# Substitutions at the interface of a nanobody with esterase FUS5

Target, esterase FUS5: MKKSKVLCLHGGTSSAAHFKEQLQIWPSNVLEEMDLVFLDGPFLIDNIKVPTFRWYDTQDATKLDSTFNQSIAYIEETMAKLGPFDGVLGFSQGACIAAALPGMQAQH

Starting binder, a 114-residue nanobody (VHH): QVQLVETGGGLVQPGGSLRLSCTASGFSLSSYNVTWYRQAPGKQRELVAVIGVIGDKTNYTDSVRGRFTISRDNTKNMVYLQMNSLKPEDTAVYYCNVLATLSWGQGTQVTVSS

The predicted pose of the binder on its target:
Amino acid sequence: MKKSKVLCLHGGTSSAAHFKEQLQIWPSNVLEEMDLVFLDGPFLIDNIKVPTFRWYDTQDATKLDSTFNQSIAYIEETMAKLGPFDGVLGFSQGACIAAALPGMQAQH
Amino acid sequence: QVQLVETGGGLVQPGGSLRLSCTASGFSLSSYNVTWYRQAPGKQRELVAVIGVIGDKTNYTDSVRGRFTISRDNTKNMVYLQMNSLKPEDTAVYYCNVLATLSWGQGTQVTVSS
Repeated sequence: MKKSKVLCLHGGTSSAAHFKEQLQIWPSNVLEEMDLVFLDGPFLIDNIKVPTFRWYDTQDATKLDSTFNQSIAYIEETMAKLGPFDGVLGFSQGACIAAALPGMQAQH
Repeated sequence: QVQLVETGGGLVQPGGSLRLSCTASGFSLSSYNVTWYRQAPGKQRELVAVIGVIGDKTNYTDSVRGRFTISRDNTKNMVYLQMNSLKPEDTAVYYCNVLATLSWGQGTQVTVSS
């Protein structure tokens, strides 16, 4: 049986690994029906003790639009390379990115 | 599909050094964050080091900070992990990956033993 393939986008100052841990509280029968692909954001935060990432810069307003657009392009390229995907699941900052993706924008 | 190959592991004494290599077929490593993980027997796979796609920023888990160095050579489509001052607790199979994907390579065994 073919599983639903879902791209998972973590929150700000977080990681694919952390988001995967967060989702472990979901019922296992739900998780087993999906092929979950966890993606780290393109902006590594190197001044934090544990390697973490973000999708866009909320601390420097002059960089917000450019970093946001860079993440959209990064995700679109990733989905093209590893797709097709049946959906995108985002948390917090990742949800904002998911809402801006072309297919998700059509649903807003 | 996406294939990642790890090489450079071996048996080394405490205090020794190894350089691991990561290469990919089917895509360019320069387009992604590249992360080294390791898995010791009976333990979960853990993040070791990462080199970012934007700006080649690097970060490390605390247990290896100052001893390991991750680097990238985009002209050769290679990522390296230089491991210095090796300790017995560094013994593990080491893996590289570009995404939290299901495509793990075979890894490369690093054994630090007196």

Numbering is sequential along each chain and follows no antibody scheme. Nothing was measured experimentally: all structures and effects on binding were computed predictions.

The site spanned a target helix carrying Y74, T78, K81 and L82, and a stretch of strands and loops that included L39 through F53. In the starting design, the binder's CDR1 lay against the helix, while CDR2 covered target residues from P42 to F53. In CDR3, binder L99 reached both the helix and target strand residue L39. Each mutant was compared with its parent, the best design at that point.

## CDR1 position 32 and CDR2 position 57

The binder with Y32W was predicted to outbind the starting design. The CDR1 tyrosine had rested against target Y74, whereas the tryptophan lay against T78, one helical turn along, and binder V53 gained a contact with Y74. The larger ring may have allowed the binder to cover more of the helix. This mutant became the parent.

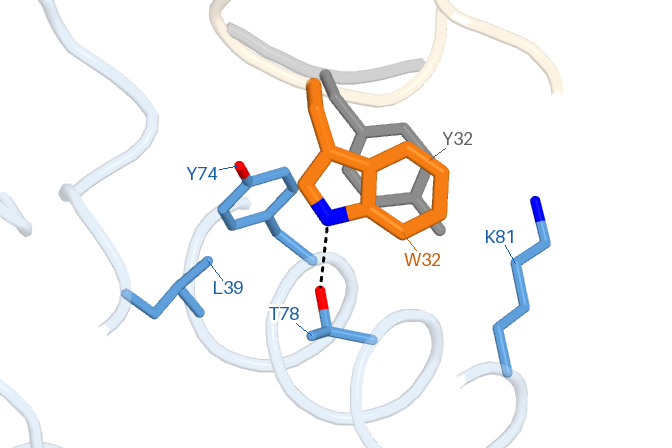
Y32W beside target L39, Y74, T78 and K81, with the old side chain in gray, the new one in orange and target residues in blue. Only one of the repeated predictions is pictured each time, with dashes for its possible hydrogen bonds; the description keeps to bonds found in a majority of the models.

K57N probably left the binder holding the target less tightly, according to the prediction. This CDR2 lysine had contacted target L44 and D46, but asparagine reached only L44. The salt bridge from binder D62 to target K49 also disappeared. A long, positive side chain plausibly suited the acidic surroundings of D46 better, and K57 was retained.

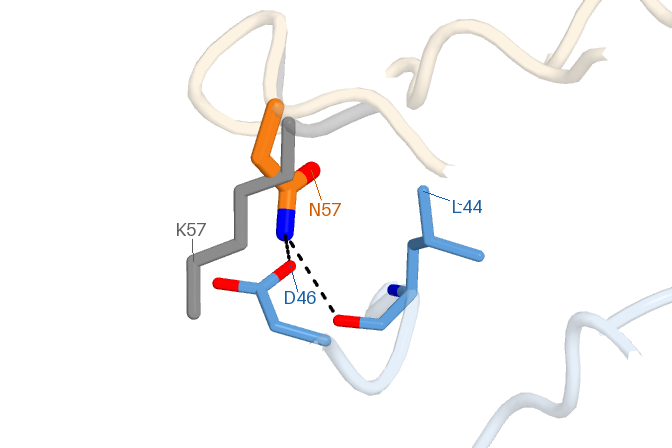
K57N with target L44 and D46.

## CDR3 at target L39

The L99M mutant's predicted affinity was maintained. Methionine, like leucine, lay against target L39 and L82, as might be expected of a nonpolar side chain of similar volume. Elsewhere, binder D62 lost its packing against target K49 at no evident cost. The parent was kept.

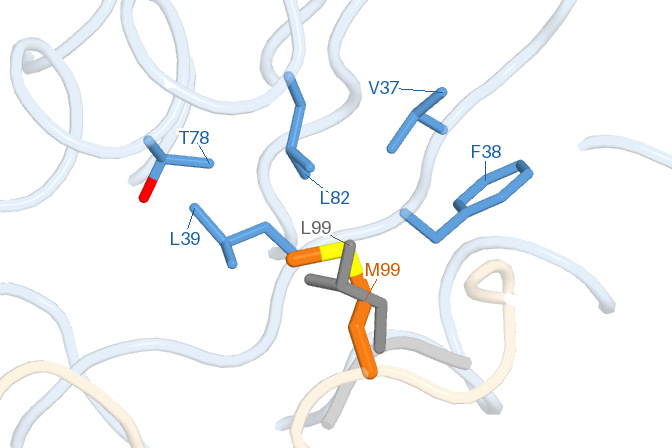
L99M with target V37, F38, L39, T78 and L82.

For modelled binding, L99D was also neutral. Aspartate gave up the contacts with target L39 and L82 and brought a negative charge close to target D40. Both changes would ordinarily be unfavorable, so the contacts did not explain the result. Leucine stayed in place.

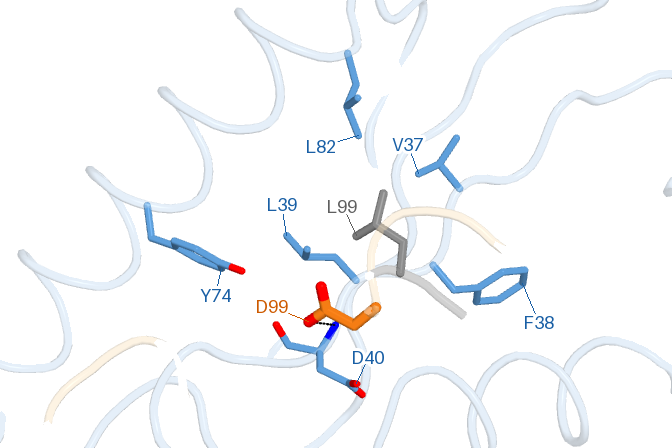
L99D with target V37, F38, L39, D40, Y74 and L82.

## Polar contacts of CDR2 and CDR1

For N59H, the computed verdict on binding was favorable. The CDR2 asparagine had contacted target L44, D46 and P51 and hydrogen-bonded to the backbone of I45 and I48. Histidine settled against target L44, V50 and P51, with hydrogen bonds to D46 and the K49 backbone. Its ring, both flat and polar, may have fitted this loop better.

The changes extended beyond position 59. Binder S31 gained a hydrogen bond to target E77, binder V53 lost its contact with target Y74, and binder D62 lost both its packing and its salt bridge with target K49. Y32W+N59H became the parent.

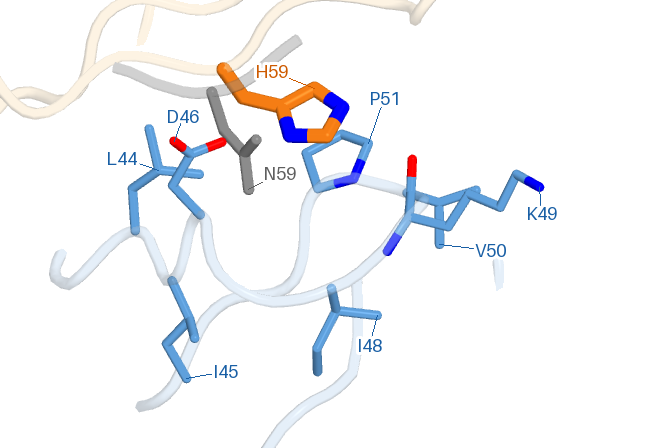
N59H with target L44, I45, D46, I48, K49, V50 and P51.

When S31F was introduced, binding was predicted to stay about the same. The CDR1 serine's hydrogen bond to target E77 gave way to ring packing against Y74 and E77. The gain and the loss may have offset each other, and the substitution was not adopted.

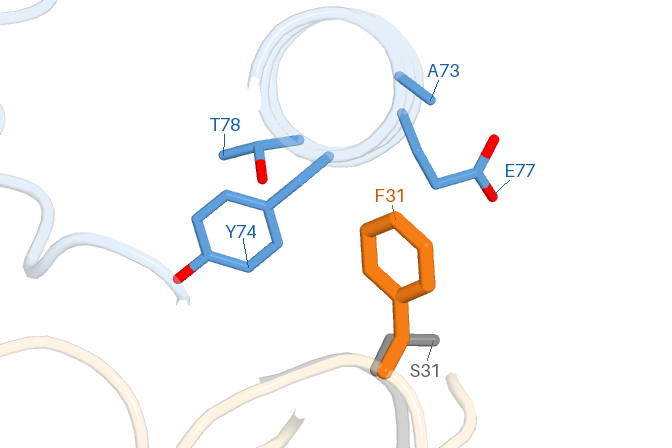
S31F with target A73, Y74, E77 and T78.

## CDR3 beside target V37

The binder with T101D outbound its parent in the prediction. Threonine had rested against target V37, whereas aspartate formed a salt bridge with target K20 and a hydrogen bond to the F38 backbone. A carboxylate likely suited this spot because a positive charge and a strand backbone were both within reach. The substitution was carried forward, giving Y32W+N59H+T101D.

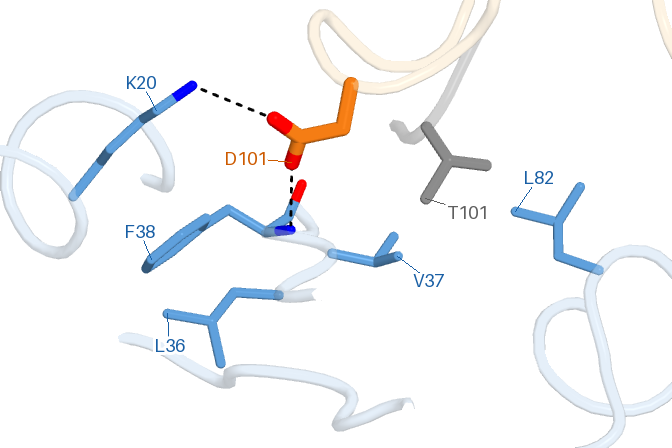
T101D with target K20, L36, V37, F38 and L82.

## The target helix from Q70 to L82

F27T probably tightened binding, as modelled. The CDR1 phenylalanine had made no persistent contact with the target, and threonine only grazed target K81. Binder S31 switched its hydrogen bond from target E77 to K81, while binder L102 lost its packing against target L82. Direct contacts did little to explain the gain, although the smaller residue may have let CDR1 settle differently. F27T joined the parent.

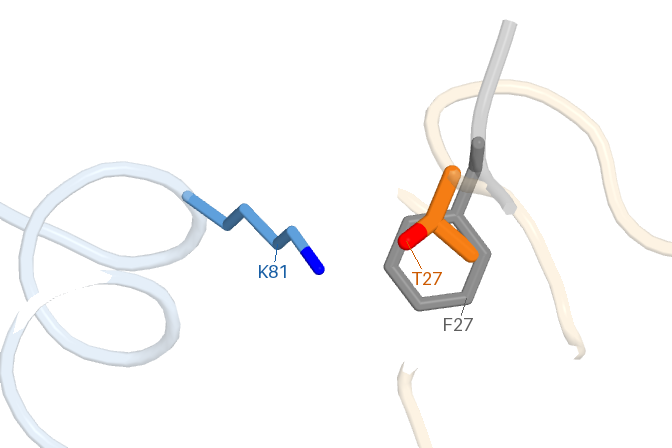
F27T with target K81.

Tried on this new parent, the S31F mutant again maintained its predicted affinity. Phenylalanine spread across target Y74, E77, T78 and K81, but the serine's hydrogen bond to K81 was lost, as was the contact between binder I54 and target Q70. Broader contact with the helix brought no net advantage, so serine remained.

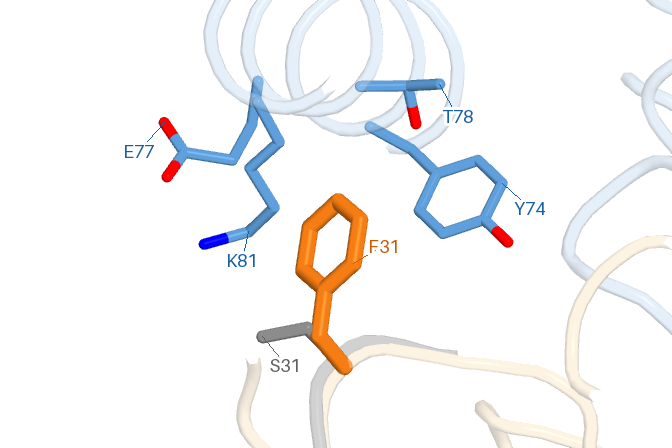
S31F with target Y74, E77, T78 and K81.

For predicted binding, T27N was neutral. Asparagine brushed target K81 as lightly as threonine had, and binder S31 regained a hydrogen bond to target E77. The two small polar residues appeared interchangeable at this edge of the interface, and T27 was kept.

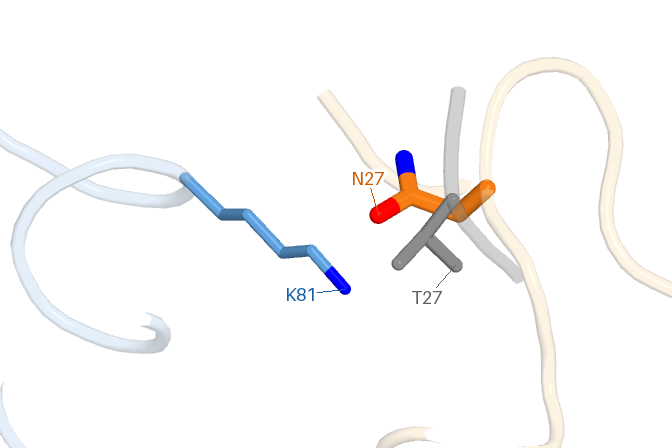
T27N with target K81.

For L102P, the computed verdict was unfavorable. The CDR3 leucine had made only glancing contact with target L82, and proline made no lasting target contact. Neighboring binder D101 also lost its hydrogen bond to the target F38 backbone. Because proline restricts backbone geometry, it may have moved the aspartate out of position. L102 was retained.

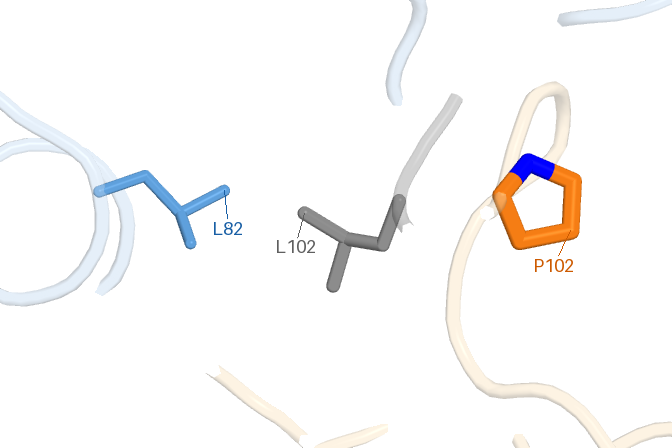
L102P with target L82.

With S31G introduced, binding was expected to remain much the same. Glycine gave up the hydrogen bond to target K81 and only skimmed Y74 and K81. Taken with both S31F mutants, this suggested that binder position 31 depended little on either size or a hydroxyl group. The parent was unchanged.

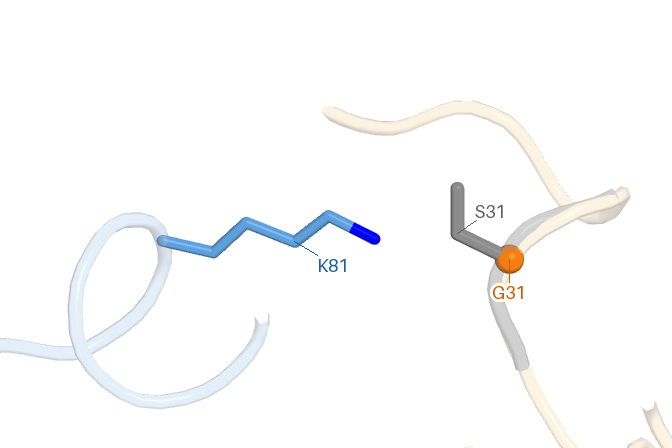
S31G with target K81.

The binder with I54F matched its parent in predicted binding. At this CDR2 position, both isoleucine and phenylalanine lay against target P42, F43 and Q70. The patch apparently accepted an aliphatic or an aromatic group equally well, and isoleucine stayed.

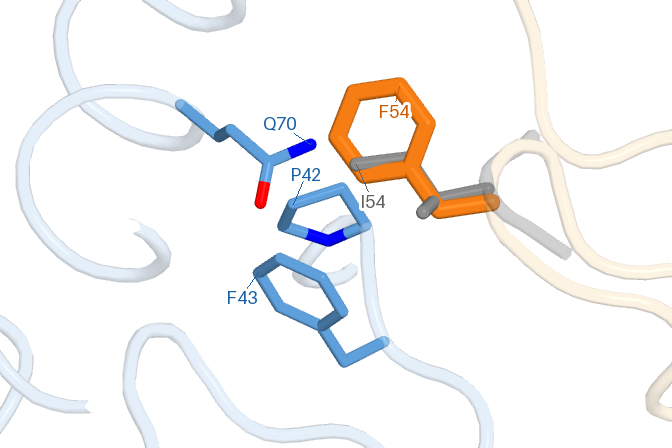
I54F with target P42, F43 and Q70.

## CDR3 along the target strand

L99W probably loosened the binder's hold on the target, by the prediction. Leucine in this parent contacted target L39, whereas tryptophan lay against K81 and L82 on the helix. Binder W32 exchanged target L82 for Y74 and E77, the backbone of binder G26 replaced S31 in bonding to target K81, and binder V53 lost contact with target Y74. The bulky ring seemed to have disturbed its neighbors, and it was not carried forward.

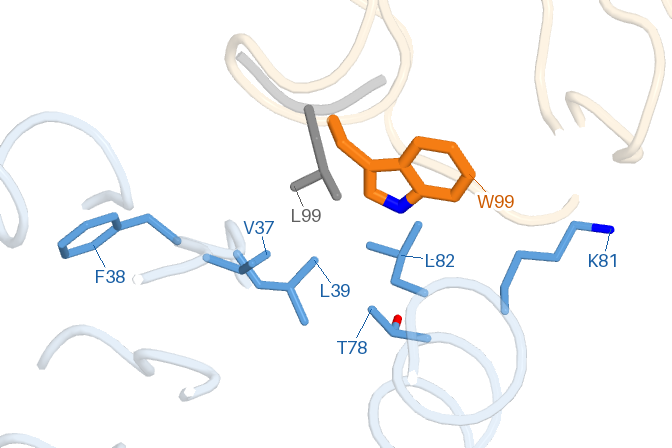
L99W with target V37, F38, L39, T78, K81 and L82.

The L99A mutant's computed affinity decreased sharply. Alanine lost target L39 and scarcely reached F38 and L82. Binder D101 lost its hydrogen bond to the target F38 backbone and binder V53 its contact with target Y74, although binder N33 gained a hydrogen bond to the target D40 backbone. Since methionine and aspartate had been tolerated on an earlier parent, intermediate size may have mattered more here than hydrophobicity. L99 was kept.

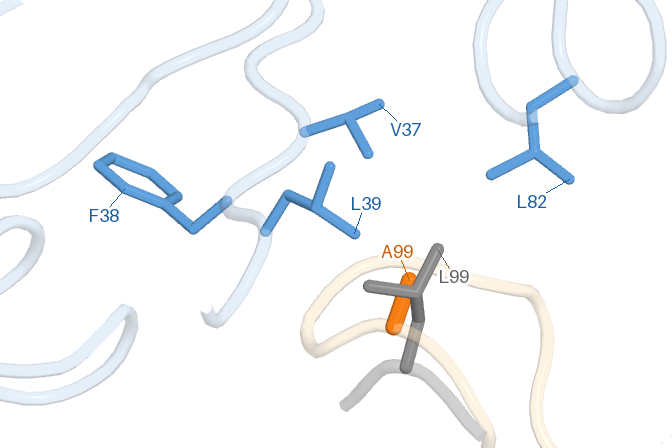
L99A with target V37, F38, L39 and L82.

For modelled binding, D101P was detrimental. Proline made only marginal contact with target K20, losing both the salt bridge to it and the hydrogen bond to the F38 backbone. A new hydrogen bond between the backbones of binder I54 and target P42 evidently did not compensate. This supported the inference that the aspartate's polar contacts mattered, and D101 was retained.

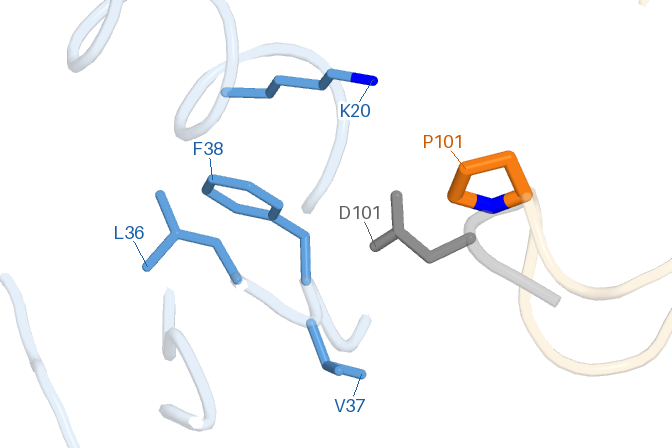
D101P with target K20, L36, V37 and F38.

## The interface as a whole

The best design was F27T+Y32W+N59H+T101D. It was predicted to bind far better than the starting nanobody, and its interface was modelled with confidence.

Final binder: QVQLVETGGGLVQPGGSLRLSCTASGTSLSSWNVTWYRQAPGKQRELVAVIGVIGDKTHYTDSVRGRFTISRDNTKNMVYLQMNSLKPEDTAVYYCNVLADLSWGQGTQVTVSS

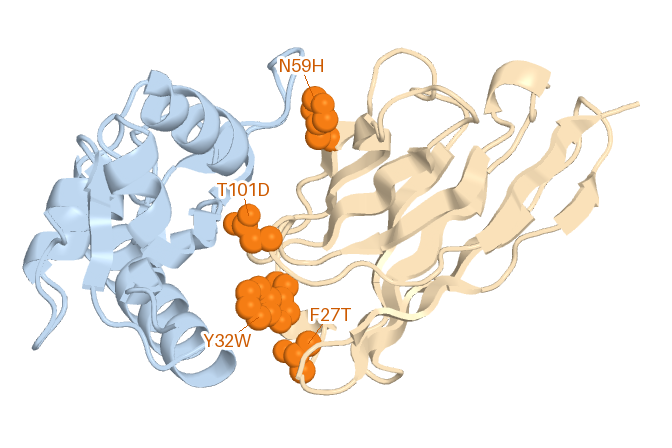
The whole final complex, with the target in pale blue, the binder in pale orange and the side chains of F27T+Y32W+N59H+T101D as orange spheres.

The predictions favored a binder that engaged three parts of the site. On the helix, they favored tryptophan at binder position 32, against target T78 and L82. At the target loop, they favored histidine at binder position 59, packed against L44, V50 and P51 and bonded to the K49 backbone. Beside the strand, they favored aspartate at binder position 101, paired with target K20 and the F38 backbone.

Around these contacts, the preferred binder had a medium-sized side chain at 99, lysine over asparagine at 57, and a small polar residue at 27. Adding an aromatic ring at 31 or 54 gave no predicted benefit. The substitutions to avoid were proline at 101 or 102, tryptophan at 99 and, most of all, alanine at 99.